# Mutating a minibinder against a ribosomal protein acetyltransferase

The target is [ribosomal protein bS18]-alanine N-acetyltransferase from Agathobacter.

Target sequence: MSQVCITYATGDDLEAMAAIESRLFSRPWKVEHFREAFARDYATLLVAKAEQTVCGYVCMYCSADEGEITNVAVDPAFRRMGIGTELMNAAQLEAREKHLQQLILEVRISNEHAISLYNKMGFVNCGVRKNFYAEPVEDAALMVWESKEC

Starting binder: MEEEIEEILREFEESSKLEKVVRWMLRRGWINKDQAAAILNGEYEVSEELLARLKEAREESEELFHDKIDV

Structure prediction before any mutation:
């Protein structure tokens, strides 16, 4: 595996994150949205870097004792190198450090690859949000990972 | 103003987004956990602030609720 490091985002990473976002999604966060999240103490932005190149990220929010993962992306040029797994593992470690009881997320029910990855990471399907997504209209799977602290 | 709040809440409920809107308001510090539970149970207090936040959530809905998972 190429050397990929997961770190907290810095202010210098935000434009690269927005660039990846714009290549992957029809309604991308703009740099302003990443900047707003970056400034908030209840948000955590983690980036994957190959050397100095941002190649993926995860955004998560904490509310009470729960974490919510809102964005997970891997640059297409860096897919199938285990970066998605490394990002999710880092999110789970962050959840343990913050003493969160669980992480939750929504994902399109058609996104078989992401759902498979989340299952392998210990997330379980806990429900369906009907007609949650648009363009096209699609149900979301609600998936939950319960934190176990030692 | 109560009718507007009810209409917006129904809109979110019918699209299965109400819980996410409530979590969004909670993490912003605009409501506490008791108020969040009240909104989900239909027992909320009517206020201009609640209406304004619900309108804001509706205007932001495509950015709040569109797919951001690509691994």
């Amino acid at each position: 595996m190429s050397q990929v490091c997961i770190t907290y985002a810095t202010g210098d990473d935000l434009e690269a994150m927005a660039a990846i976002e714009s290549r992957l999604f029809s309604r991308p966060w703009k740099v302003e949205h990443f900047r707003e999240a970056f400034a908030r103490d209840y948000a955590t932005l983690l980036v994957a870097k190959a050397e100095q190149t941002v190649c993926g990220y995860v955004c998560m929010y904490c509310s009470a004792d729960e974490g919510e993962i809102t964005n997970v992306a891997v640059d297409p040029a860096f897919r199938r190198m285990g970066i998605g797994t490394e990002l999710m593992n880092a999110a789970q470690l962050e959840a343990r450090e913050k003493h969160l009881q669980q992480l939750i997320l929504e994902v399109r029910i058609s996104n078989e690859h992401a759902i498979s990855l989340y299952n392998k990471m210990g997330f379980v399907n806990c429900g369906v949000r009907k007609n949650f997504y648009a363009e096209p209209v699609e149900d979301a799977a609600l998936m939950v990972w319960e934190s176990k602290e030692c | 103003m109560e009718e507007e709040i009810e209409e917006i809440l129904r809109e979110f409920e019918e699209s299965s987004k109400l819980e996410k809107v409530v979590r969004w308001m909670l993490r912003r510090g605009w409501i506490n956990k008791d108020q969040a539970a009240a909104i989900l149970n239909g027992e909320y207090e009517v206020s201009e602030e609640l209406l304004a936040r619900l309108k804001e959530a509706r205007e932001e809905s495509e950015e709040l609720f569109h797919d951001k998972i690509d691994v």

All structures and changes in binding here are predictions from a computer model, not measurements.

## 1. Lys20Arg and Phe65Val

Binder Lys20 forms salt bridges with target Glu68 and Glu106, and both it and binder Phe65 rest on target Phe132. How do Lys20Arg and Phe65Val compare with the reference, the best design so far?

The mutant is predicted to be damaging, and the starting binder remains the reference. No reliable bound structure emerges, so contacts cannot explain the result.

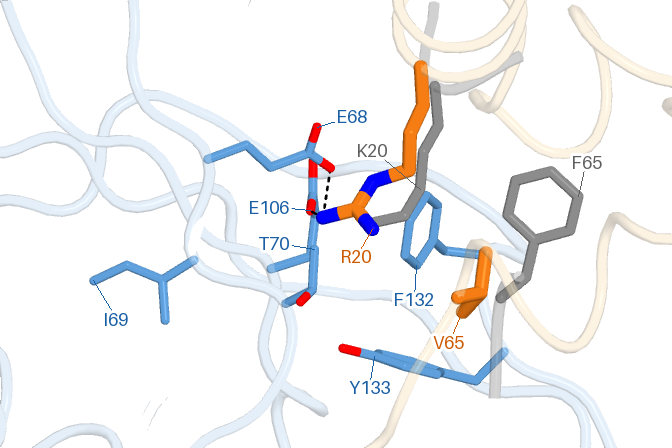
Lys20Arg and Phe65Val near target Glu68, Glu106 and Phe132, with old side chains gray, new ones orange and target residues blue. Throughout, dashed lines are the polar contacts of just the one model drawn; the text counts only contacts that most of the models share.

## 2. Trp24His and Arg27Phe

In the binder's second helix, Trp24 has no lasting partner, while Arg27 touches target Tyr42 and Tyr61 and pairs with Glu68. What do Trp24His and Arg27Phe do?

Together they are predicted to be advantageous and enter the reference. His24 lies against target Tyr61 and hydrogen-bonds to Glu68, while Phe27 covers Tyr61, Cys62, Ser63 and Glu68. Broader packing on this strand surface may outweigh the lost salt bridge.

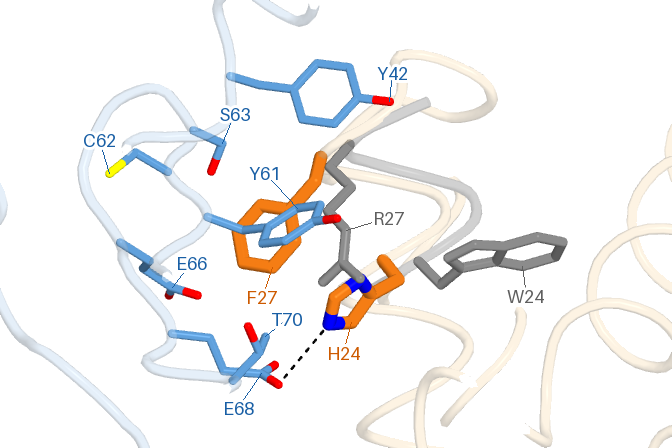
Trp24His and Arg27Phe beside target Tyr61, Cys62, Ser63 and Glu68.

## 3. Asp70Asn

In the binder's tail, Asp70 touches target Leu24 and Phe25, bonds backbone to backbone with Val72 and Val74, and pairs with Arg79. What happens when Asp70Asn removes its charge?

This mutation is predicted to be advantageous and is kept. A hydrogen bond replaces the salt bridge, the other contacts persist, and binder Val71 reaches target Val74. A neutral amide may be cheaper to bury among these nonpolar residues.

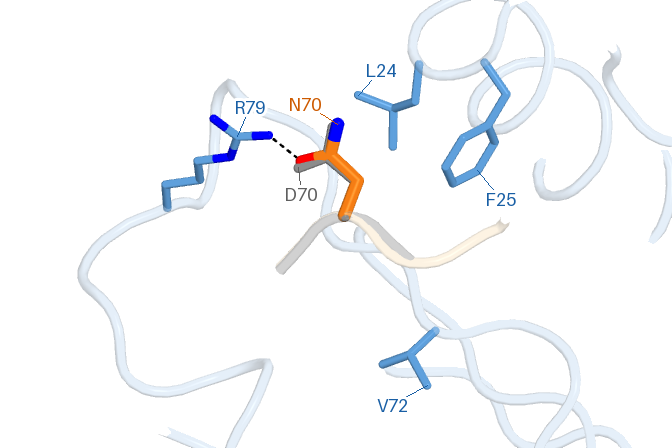
Asp70Asn with target Leu24, Phe25, Val72 and Arg79.

## 4. Glu62Pro and Lys68Asn

Glu62, in the binder's fourth helix, grazes target Arg27. Binder Lys68 touches target Glu21, Phe25, Pro28, Trp29 and Asn71 and bonds to the backbones of Arg27 and Val72. How do Glu62Pro and Lys68Asn fare?

The pair is predicted to be damaging. Pro62 meets target Trp29 and His33, but Asn68 keeps only Asn71 and the Val72 bond. Either the shorter side chain or proline's disturbance of the helix could be responsible.

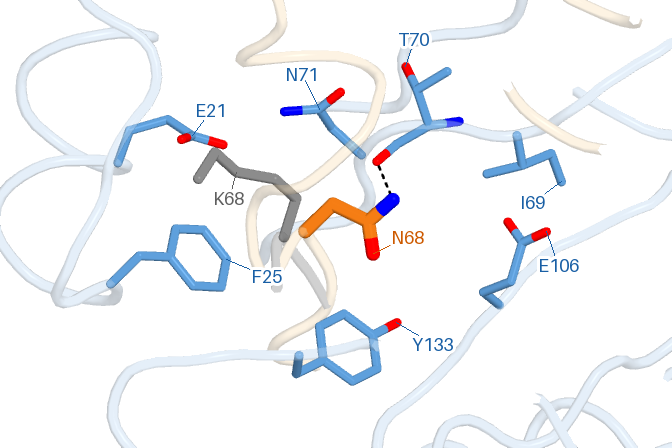
Lys68Asn near target Glu21, Phe25 and Asn71.

## 5. Glu62Pro and Ile69Ala

Binder Ile69 nestles against target Val72, Val107 and Tyr118 and bonds through its backbone to Asn111, whereas Glu62 only brushes target Arg27. What follows from Glu62Pro with Ile69Ala?

This mutant is predicted to be severely damaging. Ala69 sits instead by target Phe25 and Ala73, with a backbone bond to Val72, and binder Leu64 loses hold of target Trp29. Both the tail and the helix seem to shift.

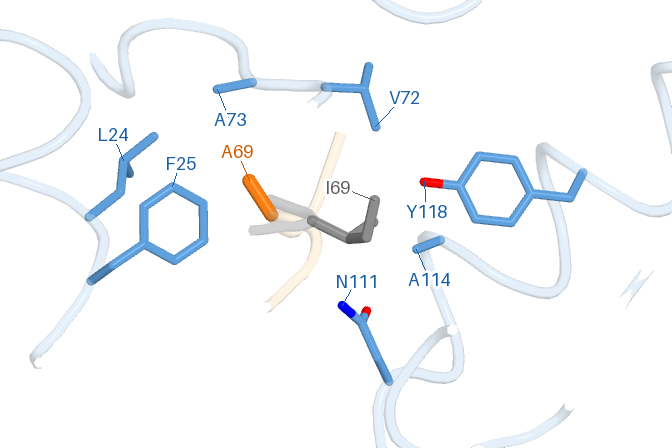
Ile69Ala among target Phe25, Val72, Ala73 and Tyr118.

## 6. Arg23Lys and Lys68Met

Binder Arg23 bridges target Glu68 and Glu106 and leans on Ile104, close to the like charge of Arg129. Binder Lys68 reaches target Glu21 and the loop around Arg27. What is the effect of Arg23Lys and Lys68Met?

The combination is predicted to be highly damaging. Lys23 pairs with target Glu66 and Glu68 but leaves Glu106 and Ile104. Met68 retains much of the packing but loses target Glu21, Pro28 and the Arg27 bond. Lost polar contacts at either site could matter.

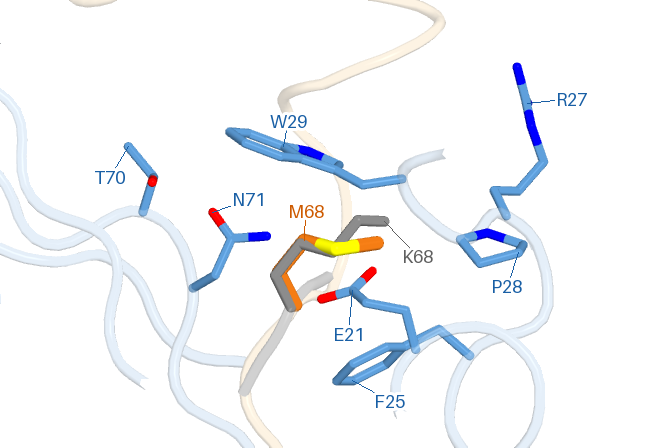
Lys68Met with target Glu21, Phe25, Trp29 and Asn71.

## 7. Arg28Lys and Lys68Asn

Binder Arg28 hydrogen-bonds to target Tyr42 but lies near the positive Arg40. Binder Lys68 still contacts target Glu21, Phe25 and Trp29. How does Arg28Lys with Lys68Asn compare?

Predicted to be advantageous, this mutant becomes the reference. Lys28 rests on target Tyr42, away from Arg40. Asn68 hydrogen-bonds to target Glu21 and keeps Phe25, Asn71 and the Val72 bond. Less repulsion, a well-placed amide or both may help, which casts suspicion on the proline in mutant 4.

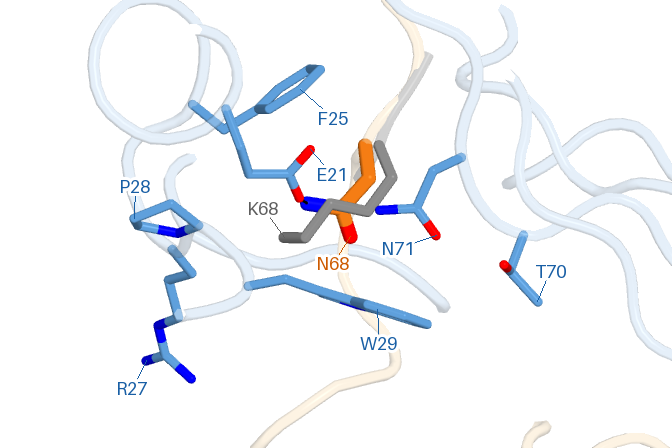
Lys68Asn beside target Glu21, Phe25 and Asn71.

## 8. His66Ser and Ile69Ala

In the binder's tail, His66 lies against target Arg27, and Ile69 now touches Asn71, Val72 and Tyr118. What comes of shrinking them with His66Ser and Ile69Ala?

The result is predicted to be damaging. Ser66 hydrogen-bonds to target Trp29 and Ala69's backbone to Asn111, but both lose their packing. Binder Leu64 and Val71 also lose backbone bonds to target Trp29 and His113, suggesting a less securely seated tail.

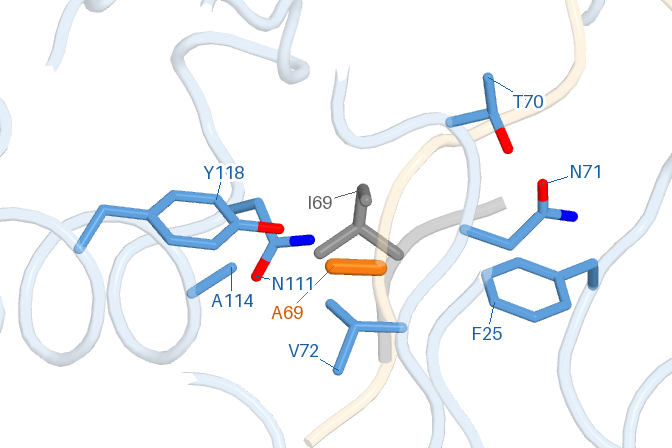
Ile69Ala near target Asn71, Val72, Asn111 and Tyr118.

## 9. Ser15Asn and Glu63Leu

Ser15, in the binder's first helix, skims target Lys130, Asn131 and Phe132. Glu63, in the fourth, hardly meets target His33. What do Ser15Asn and Glu63Leu bring?

They are predicted to be strongly damaging. Asn15 stays peripheral, while Leu63 settles on target Trp29 and His33. Binder Leu64 and Lys17 lose hydrogen bonds to target Trp29 and Phe132, so the new packing may pull the binder out of position.

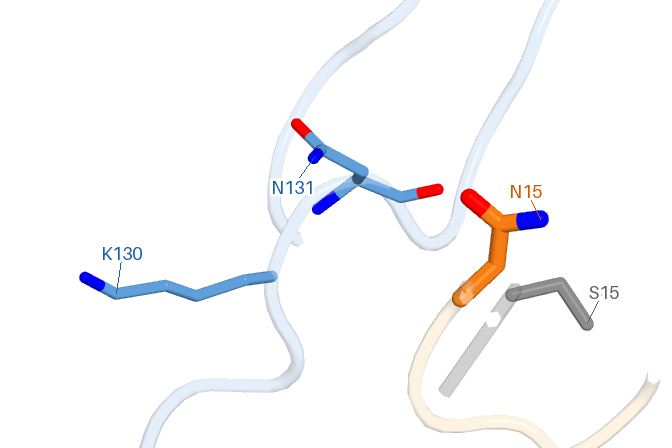
Ser15Asn beside target Lys130 and Asn131.

## 10. Ser15Asn

Binder Ser15 lies at the fringe of the target loop from Lys130 to Phe132. What does Ser15Asn do alone?

It is predicted to be tolerated, with essentially no change, and the reference stands. Asn15 makes the same faint contacts, which points to Glu63Leu as the problem in mutant 9.

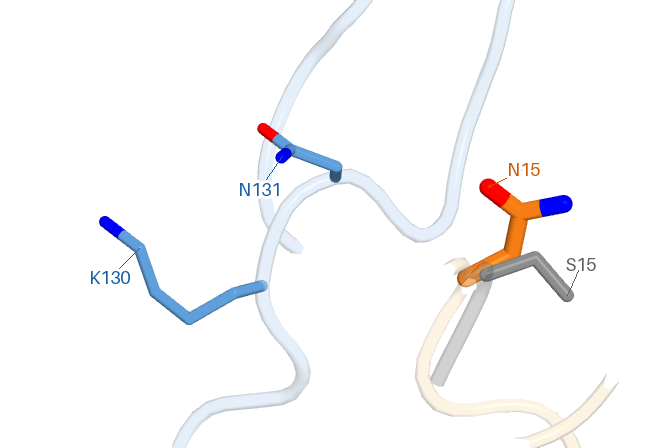
Ser15Asn with target Lys130 and Asn131.

## 11. Glu62Pro

Binder Glu62 makes only glancing contact with target Arg27. How does Glu62Pro fare by itself?

Even alone, it is predicted to be severely damaging. Pro62 contacts target Trp29 and His33, while binder Leu64 loses both its packing and its backbone bond with Trp29. Proline lacks the amide hydrogen used in helical bonding and probably distorts this segment.

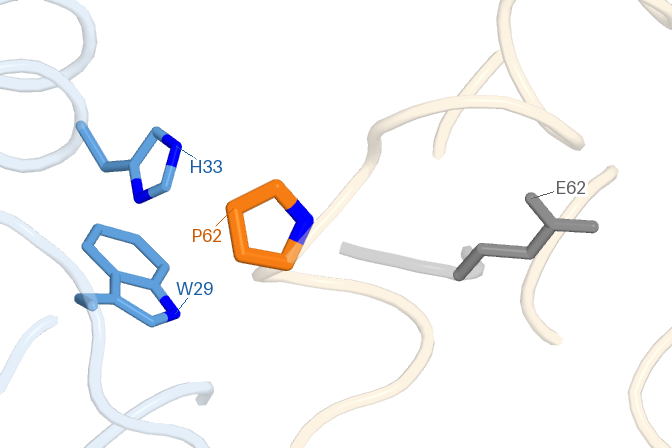
Glu62Pro near target Trp29 and His33, with the old binder laid onto the new pose.

## 12. Glu63Leu and His66Ser

Binder Glu63 brushes target His33, and binder His66 rests on target Arg27. What happens with Glu63Leu and His66Ser together?

This pairing is predicted to be very damaging. Leu63 again lies on target Trp29 and His33, and Ser66 only skims Arg27 and Tyr133. Binder Leu64 comes away from target Trp29, a loss the added leucine apparently cannot offset.

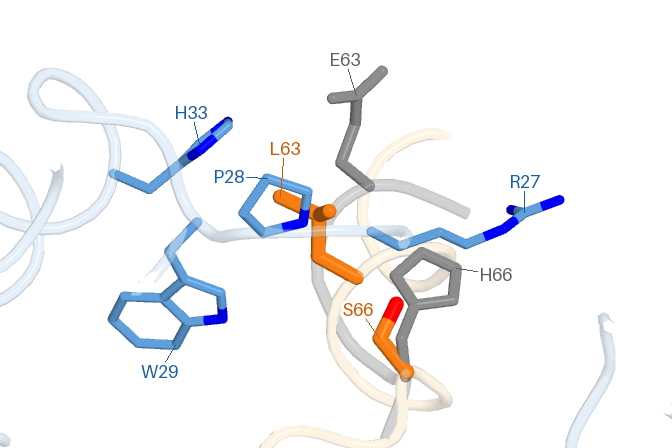
Glu63Leu and His66Ser near target Arg27, Trp29 and His33.

## 13. His24Val and Asp67Trp

Binder His24 touches target Tyr61 and hydrogen-bonds to Glu68. Binder Asp67 forms a salt bridge with target Arg108 and touches Tyr133. How do His24Val and Asp67Trp perform?

The mutant is predicted to be severely damaging, and its placement on the target is uncertain. Neither new side chain can replace the polar interaction it removes, but their separate effects are unknown.

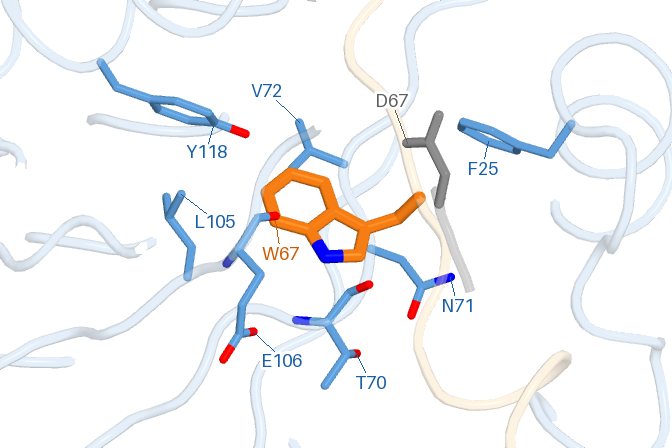
Asp67Trp with target Phe25, Asn71, Glu106 and Tyr118.

## 14. His66Ser

The ring of binder His66 lies against target Arg27. What does His66Ser do without a second mutation?

It is predicted to be highly damaging. Ser66 hydrogen-bonds to the backbone of target Arg27, but the packing disappears and binder Leu64 leaves target Trp29. The ring may help position this stretch. The contacts do not explain why mutant 8, which also carries Ile69Ala, suffers less.

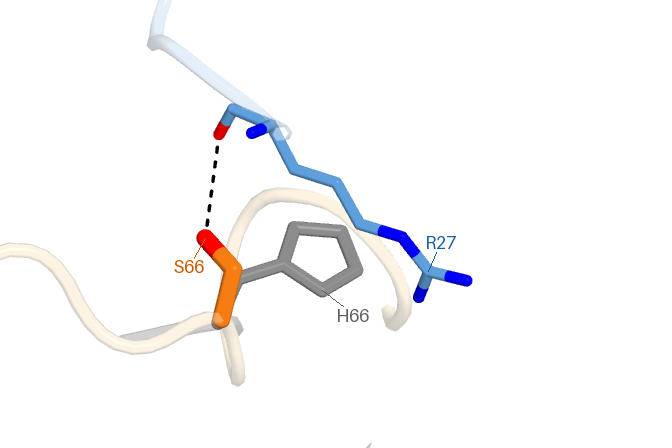
His66Ser beside target Arg27.

## 15. Arg23Ile and His66Lys

Binder Arg23 pairs with target Glu68 and Glu106, while binder His66 touches target Arg27. What results from Arg23Ile and His66Lys?

These mutations are predicted to be strongly damaging, and no dependable complex is modelled. Isoleucine cannot form salt bridges, and lysine could repel target Arg27, but both explanations remain conjecture.

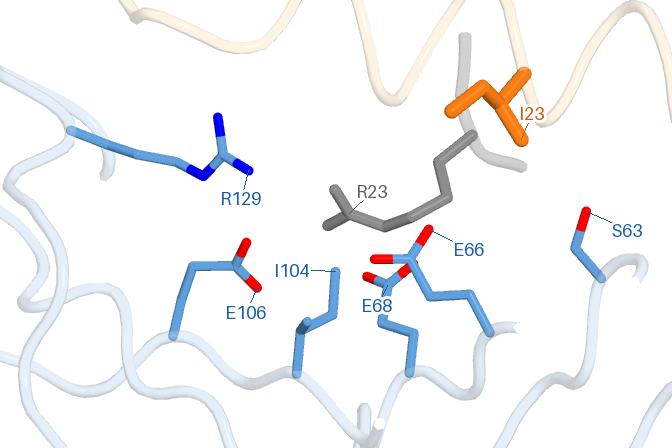
Arg23Ile near target Glu68, Ile104, Glu106 and Arg129.

## 16. His24Ile and Leu64Gln

Binder His24 engages target Tyr61 and Glu68. Binder Leu64 sits on target Trp29 and His33, its backbone bonded to Trp29. How do His24Ile and Leu64Gln compare?

Together they are predicted to be very damaging. Ile24 keeps only target Tyr61. Gln64 still touches both target rings and hydrogen-bonds to His33, but loses the bond to Trp29. Either lost hydrogen bond could contribute.

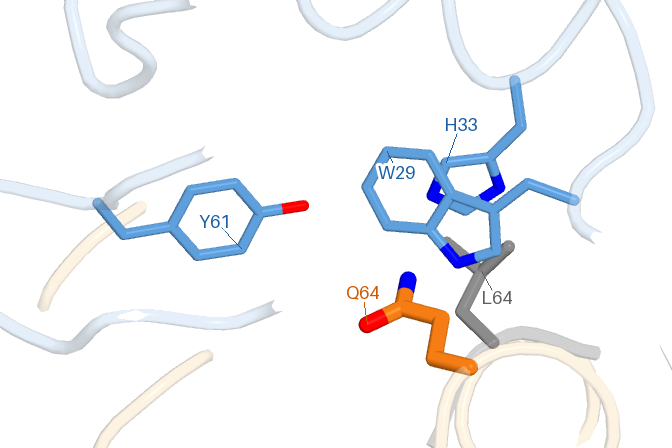
Leu64Gln with target Trp29, His33 and Tyr61.

## What this target wants

The best design is mutant 7, which carries Trp24His, Arg27Phe, Arg28Lys, Lys68Asn and Asp70Asn. It is predicted to bind far better than the starting binder, with a confidently modelled interface.

Final binder: MEEEIEEILREFEESSKLEKVVRHMLFKGWINKDQAAAILNGEYEVSEELLARLKEAREESEELFHDNINV

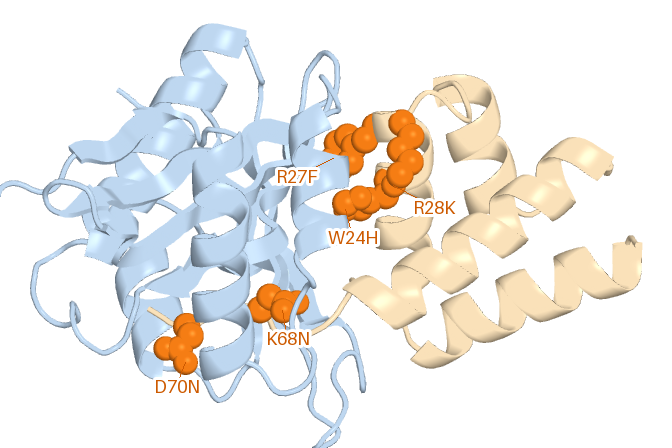
The final complex, with the target pale blue, the binder pale orange and side chains that differ from the start as orange spheres.

On the binder's second helix, the predictions favor Lys20 and Arg23 facing target Glu68 and Glu106, a hydrogen-bonding ring at 24 and a hydrophobic ring at 27 by target Tyr61, and lysine at 28. These positions were only changed in pairs, so their individual importance is inferred.

In the binder's tail, the predictions favor His66 against target Arg27, Asp67 opposite Arg108, and neutral amides at 68 and 70, whose backbones pair with the target strand at Val72 and Val74. Binder Ile69 and Val71 supply nonpolar packing around target Val72, Ala114 and Tyr118, though neither was tested alone.

The predictions also favor keeping binder Leu64 on target Trp29, since every mutant seen to lose that backbone bond fares worse. Peripheral position 15 accepts asparagine, but faint contact does not make a position safe to change. Proline at 62, serine at 66 and probably leucine at 63 are best avoided, as each can add a contact while unsettling existing ones.